Scientist: The target is a bacterial polymerase beta nucleotidyltransferase domain-containing protein: MLRLLFIHPGERFYQRQIIRAVGRGSGAVQRDLAQLTGAGILKRTVEGRQTYYQANRGCHVFEELHGLIRKTFGAPEVLQRALHPLADKIQLAFIFGSVASGRDTPESDIDLMIVGDGISMHDVVSALAEAQDELRREVNPSIYAAGEFAHKLVEGRHFLSTVAQGPKIFLIGDESKLAGLAEKRVDRPAQVKPRGDRRPLRRRRTRS

The starting nanobody, numbered sequentially along its chain, is: EVQLVESGGGLVQAGGSLRLSCVASGITNGLIYMAWYRQPPGNERDWVATILGSTLKYADSVKGRFTVSRDNAKNTLYLQMNSLEPEDTATYYCWDLFNLIWGQGTLVTVSS

Here is the predicted structure of the unmutated complex.
Amino acid sequence: MLRLLFIHPGERFYQRQIIRAVGRGSGAVQRDLAQLTGAGILKRTVEGRQTYYQANRGCHVFEELHGLIRKTFGAPEVLQRALHPLADKIQLAFIFGSVASGRDTPESDIDLMIVGDGISMHDVVSALAEAQDELRREVNPSIYAAGEFAHKLVEGRHFLSTVAQGPKIFLIGDESKLAGLAEKRVDRPAQVKPRGDRRPLRRRRTRS
Amino acid sequence: EVQLVESGGGLVQAGGSLRLSCVASGITNGLIYMAWYRQPPGNERDWVATILGSTLKYADSVKGRFTVSRDNAKNTLYLQMNSLEPEDTATYYCWDLFNLIWGQGTLVTVSS
């Protein structure tokens, strides 16, 4: 909610637009809007039958709050825009870690997963340079080819399993796209050594 | 669940001091944006003070008399109130921006 209203603080939003954008129950969103308005963070305007909300520029900490919101919650919009030139090569892009879980500080790095083919680290670093300057935060990209990502997820790599099961903010793709990659690789066995060797090495390796 | 509980209110004579506490439980992201508000009897809730990161801001009516501080180890926000005046009589609330939650309030009564 604060991200929507404070990223572009000159914009007014209909109550229905805010409810749709937040994706929560209308009662919960209305209570939050009333609380933020009562605290002087938002300004409520009624014109005819329409109710509008916007950031209150008269708020006692407007500049500090605007800066904090952009640094903390502005990342998805800024990063999505930065990745747009690469979008046709990207199958999935999402924020994970502390930012996605809401446990970040203004100084926390932003962990970014990028899955797609034909993507180099150089291309990503170049695309993200302006975004890092705008956010005044470091972005840590993890880049995987789609087949590599799916294969490592099926291997049960603790890092990718934790990331896939944890909170995510999608920039490109969605949970369905992620699940489709994981299901495809889960249904195919990992590259297994020849059949004469089919069981002993895995069991012997895990026997420790 | 996040909860905020204020304490330290009471009856005090004009010119006296009180220290309010706001103890937070179940908070993620620490106490980054916290504020004190007060509601005088029969009036609307007024902003008193804010802590945002390292920034401290005060309403003009309390500047120089009130001090906000934070103890992240105890998940506690403080309001030190000095040189109290009868017009400081109100129910004092703490508020957490990130969790969108108010405390229950603590009553401060300043007698002349």

All structures and outcomes here are computed, with no experimental check.

In the binder's CDR3, L97 touches target L2 and L65. Does L97Y tighten or loosen the modelled complex?

Colleague: It tightens it, so L97Y enters the running best. The pose shifts: Y97 keeps target L65 and trades L2 for I41, while binder W102 gains target A39. The larger ring probably spans this hydrophobic patch better.

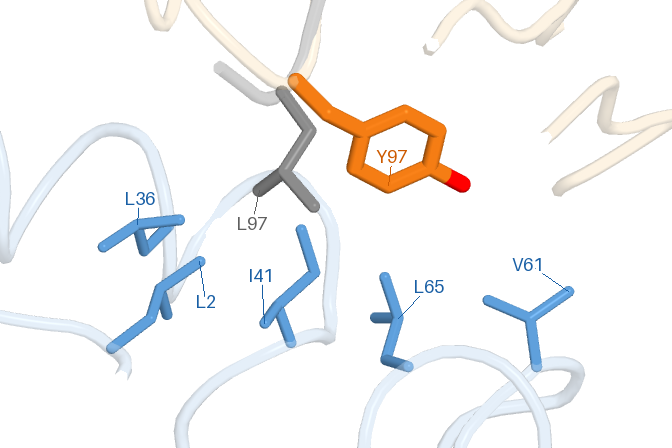
L97Y with target L2, L36, I41, V61 and L65, showing the old side chain in gray, the new in orange and the target's residues in blue. Each close-up shows one of several predicted models, with close polar atoms joined by dashes; the text follows the consensus of the predictions, so the two can differ.

Scientist: L100, also in CDR3, rests against target D32 and L36. Which is predicted to bind more tightly, L100Q or the running best?

Colleague: The running best, by far. The mutant has no reliable placement on the target. A polar amide is probably a poor partner for target L36.

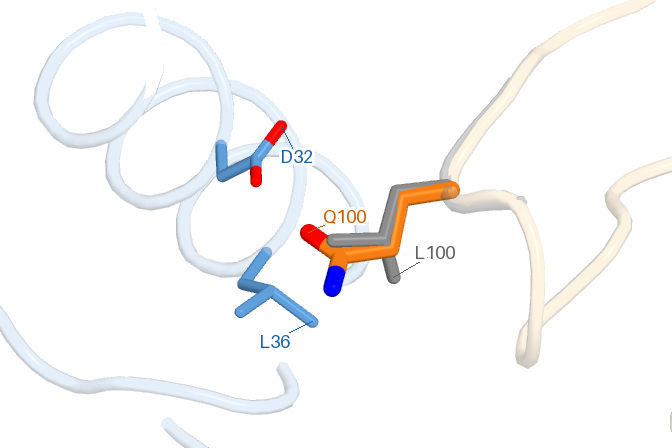
L100Q laid onto the earlier design's pose, with target D32 and L36.

Scientist: Binder Y97 touches target I41 and L65. Is Y97T predicted to be beneficial, detrimental or neutral?

Colleague: Detrimental. T97 keeps only I41, and the pose shifts, with binder Y33 moving from target L68 to V61 and L65. Threonine seems too short to bridge the patch.

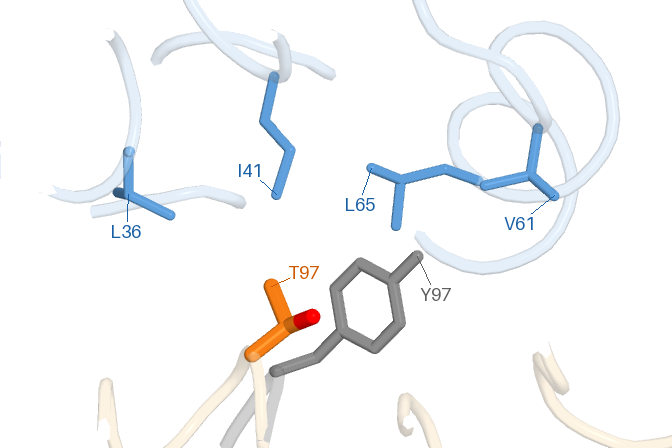
Y97T with target L36, I41, V61 and L65.

Scientist: Back at binder L100, beside target D32 and L36, does L100R tighten or loosen the modelled complex?

Colleague: It loosens it greatly, leaving no dependable pose. Arginine could in principle pair with D32, but nonpolar contact with L36 appears to matter more.

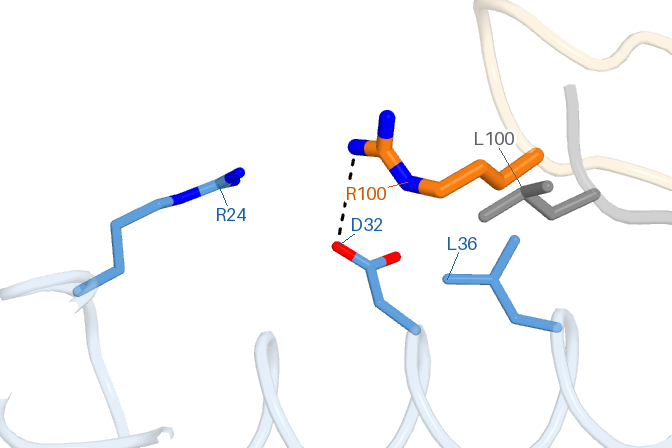
L100R with target R24, D32 and L36.

Scientist: In CDR1, Y33 lies against target L68. Which has the stronger predicted binding, Y33V or the running best?

Colleague: The running best, by a wide margin. The mutant cannot be placed with confidence. Valine is hydrophobic, but may lack the reach and flat face of a ring.

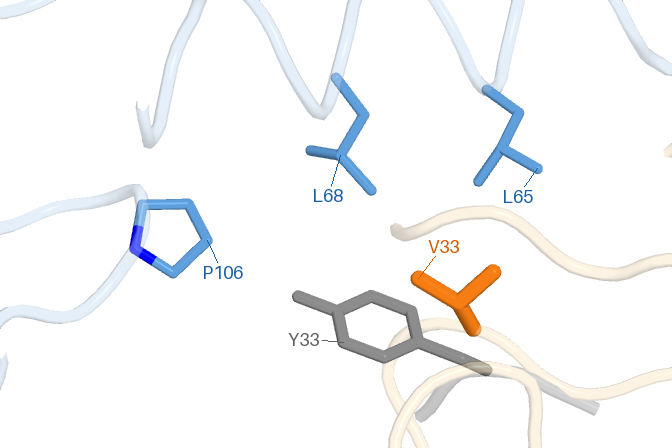
Y33V with target L65, L68 and P106.

Scientist: L100D puts an acid where the binder's leucine meets target D32 and L36. What label does the prediction give it?

Colleague: Strongly detrimental, with no convincing pose. Aspartate gives up hydrophobic contact and would probably repel D32 as well.

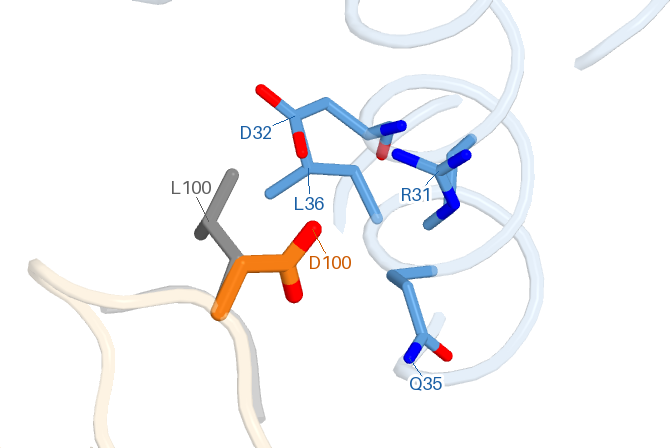
L100D laid onto the earlier design's pose, with target R31, D32, Q35 and L36.

Scientist: And L100I, replacing that same leucine against target D32 and L36: is the modelled complex tighter or looser?

Colleague: Tighter, and L100I joins L97Y in the running best. I100 keeps both contacts, and binder Y97 gains target V61. Isoleucine preserves the nonpolar bulk, and its different branching may seat the loop better.

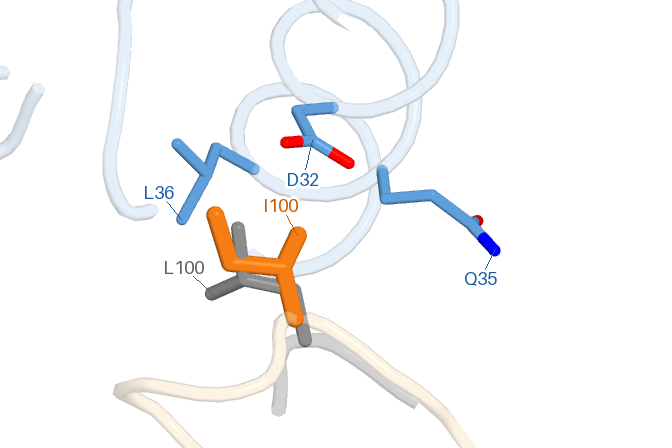
L100I with target D32, Q35 and L36.

Scientist: T28 in CDR1 has no persistent contact with the target. Is T28I or the running best predicted to bind more tightly?

Colleague: They look about equivalent, so T28 stays. I28 makes no lasting contact either, so its added hydrophobic surface presumably has nothing to cover.

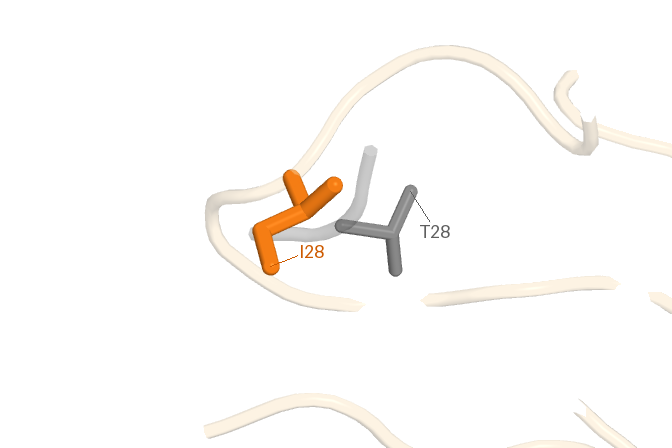
T28I, with no target residue close enough to draw.

Scientist: G53 in CDR2 also lacks a stable target contact. Is G53Q beneficial, detrimental or neutral in the model?

Colleague: Neutral, and it is not kept. Q53 just grazes target L68 and P106, apparently too lightly to matter.

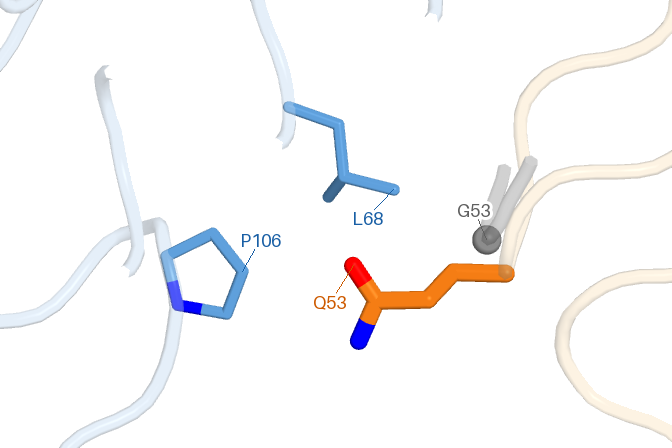
G53Q with target L68 and P106.

Scientist: W95 in CDR3 covers target Q35, L36, A39 and I41. Does W95Y tighten or loosen the predicted complex?

Colleague: It loosens it sharply, and the binder's position becomes uncertain. Tyrosine is aromatic too, but its single ring probably cannot cover what tryptophan's fused rings do.

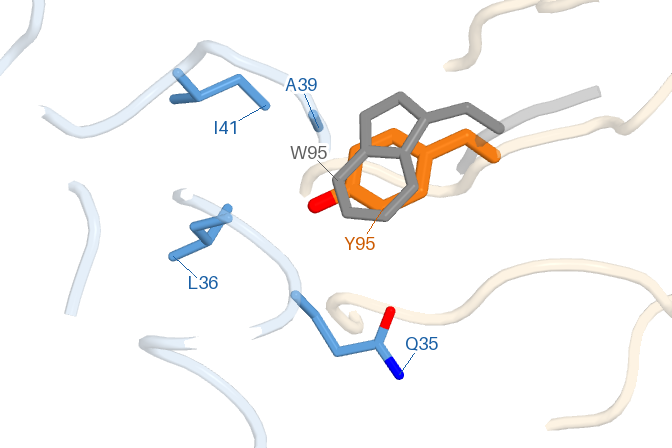
W95Y with target Q35, L36, A39 and I41.

Scientist: Binder Y97 now touches target I41, V61 and L65. Which should bind more tightly in the model, Y97S or the running best?

Colleague: The running best. S97 only brushes target L2, L36 and I41. The pose shifts, and binder Y33 again leaves target L68. As with threonine, a small polar side chain seems to leave the patch underfilled.

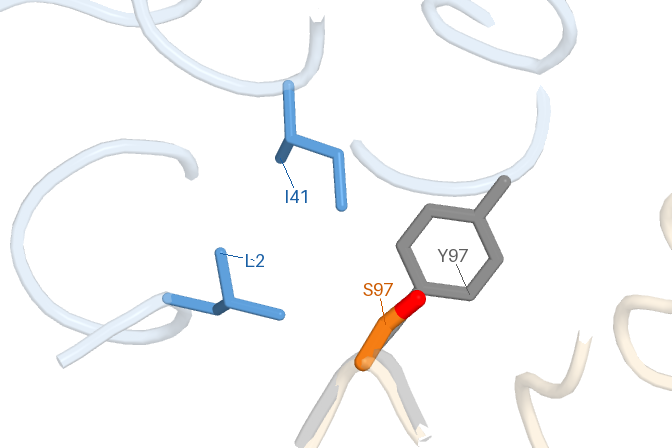
Y97S with target L2 and I41, the old binder laid onto the new pose.

Scientist: How does the prediction label W95H, at the binder tryptophan spanning target Q35, L36, A39 and I41?

Colleague: Highly detrimental. H95 makes only glancing contact with L36 and A39, and binder Y97 loses target V61. Gains elsewhere, such as binder F98 reaching target F73, do not compensate. Both smaller rings fall short, suggesting that this site needs tryptophan's breadth.

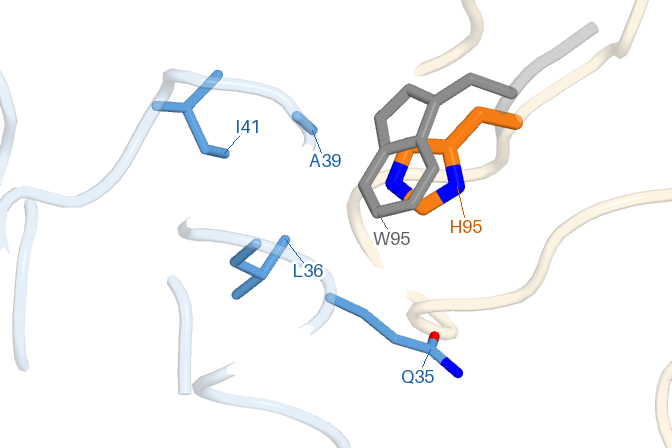
W95H with target Q35, L36, A39 and I41.

Scientist: Binder I100 sits against target D32 and L36. Does I100T tighten or loosen the modelled complex?

Colleague: It loosens it severely, and no trustworthy pose emerges. Threonine branches like isoleucine but is smaller and polar, so branching alone seems insufficient.

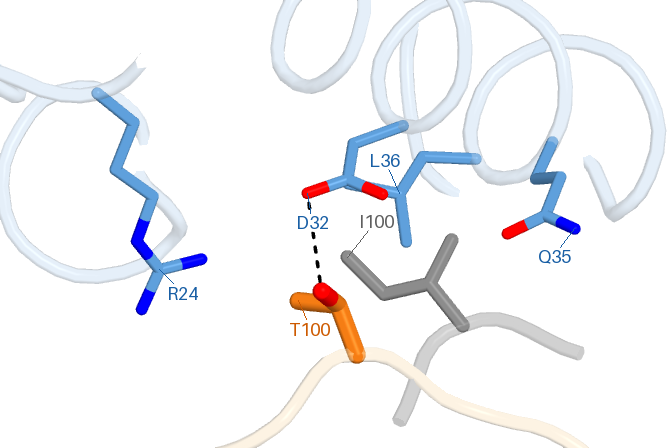
I100T with target R24, D32, Q35 and L36.

Scientist: Binder Y33 still leans on target L68. Between Y33H and the running best, which is the tighter predicted binder?

Colleague: The Y33H mutant, which becomes the running best. H33 holds on to L68, and binder F98 gains target L68 and I69. A compact ring may keep the contact that valine seemingly cannot, while leaving F98 more room.

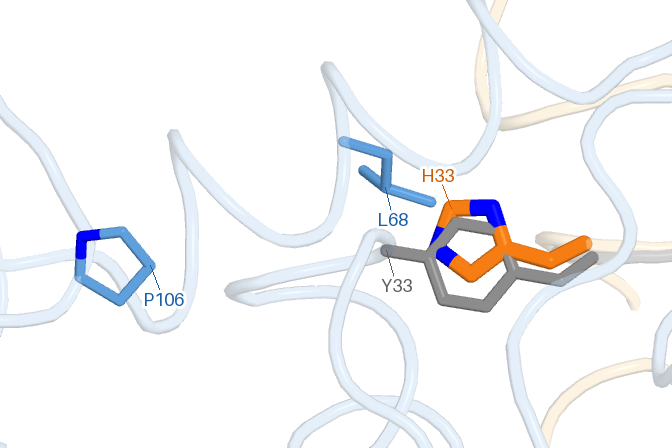
Y33H with target L68 and P106.

Scientist: G53S adds a small polar side chain at the binder glycine that has no steady target partner. Is its predicted effect beneficial, detrimental or neutral?

Colleague: Neutral, so glycine stays. S53 finds no lasting partner either. Binder F98 gains target F73 and binder I100 loses target Q35, with little net effect.

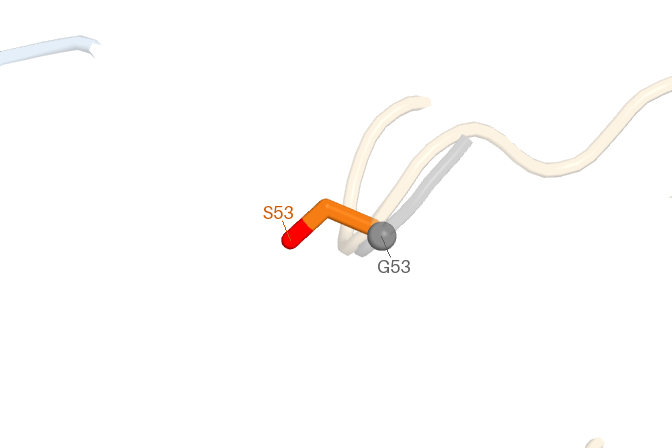
G53S, with no target residue close enough to draw.

Scientist: F98 in CDR3 nestles against target L2, L68 and I69. Does F98Y tighten or loosen the computed complex?

Colleague: It loosens it. Y98 keeps no consistent contact with the target. The added hydroxyl probably fits poorly among these nonpolar side chains.

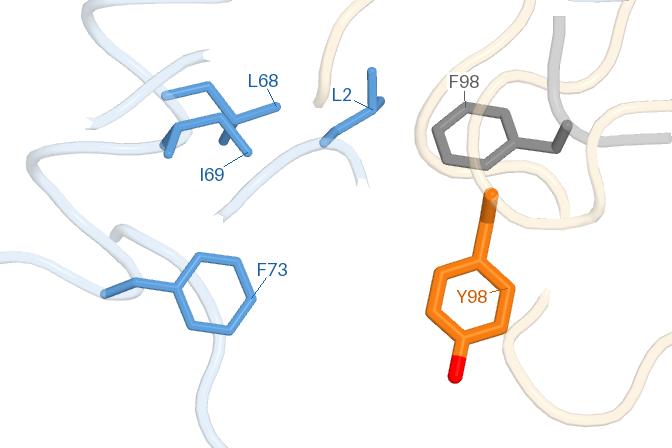
F98Y with target L2, L68, I69 and F73.

Scientist: K57 in CDR2 hydrogen-bonds to the backbone of target H60, touches V61 and forms a salt bridge with E64. Is K57N or the running best predicted to bind more tightly?

Colleague: The running best, by a long way. The mutant has no well-defined pose. Asparagine is shorter and uncharged, so it cannot form the salt bridge and may not reach H60.

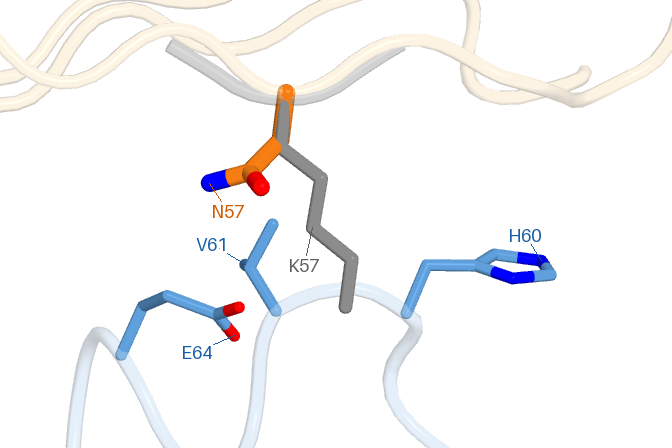
K57N laid onto the earlier design's pose, with target H60, V61 and E64.

Scientist: Which design is best overall?

Colleague: The one carrying L97Y, L100I and Y33H. It is predicted to be far better than the start, with a confidently modelled interface. Its sequence is: EVQLVESGGGLVQAGGSLRLSCVASGITNGLIHMAWYRQPPGNERDWVATILGSTLKYADSVKGRFTVSRDNAKNTLYLQMNSLEPEDTATYYCWDYFNIIWGQGTLVTVSS

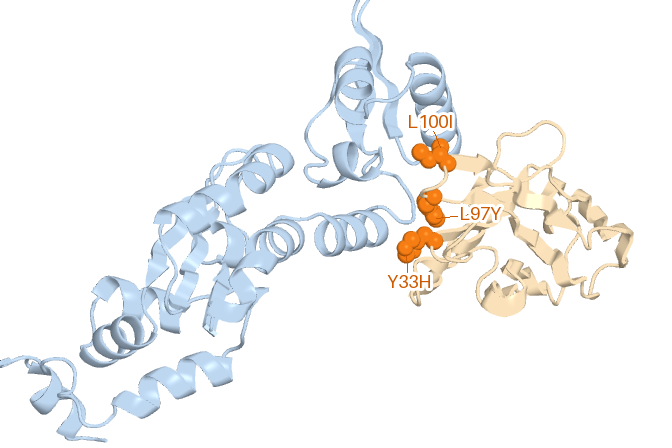
The final complex, with the target pale blue, the binder pale orange and the side chains that differ from the start as orange spheres.

Scientist: What does this target want from a binder?

Colleague: The predictions favor close coverage of a largely helical, hydrophobic surface, mainly by CDR3. That means binder W95 across target Q35, L36, A39 and I41, a large ring such as Y97 over I41, V61 and L65, and F98 against L2, L68 and I69. Binder position 100 prefers nonpolar bulk, isoleucine over leucine, despite the nearby target D32.

Outside CDR3, they favor a ring at binder position 33 against target L68, histidine over tyrosine, and the long, positive K57 beside target H60 and E64. Framework Y37, W47 and W102 also contact the target, though no mutant tests them, while the edits at binder positions 28 and 53 make little difference.

The changes to avoid in the binder, by these predictions, are smaller rings at 95, small polar residues at 97, a hydroxyl on F98, polar or charged residues at 100, valine at 33, and a short, neutral replacement for K57.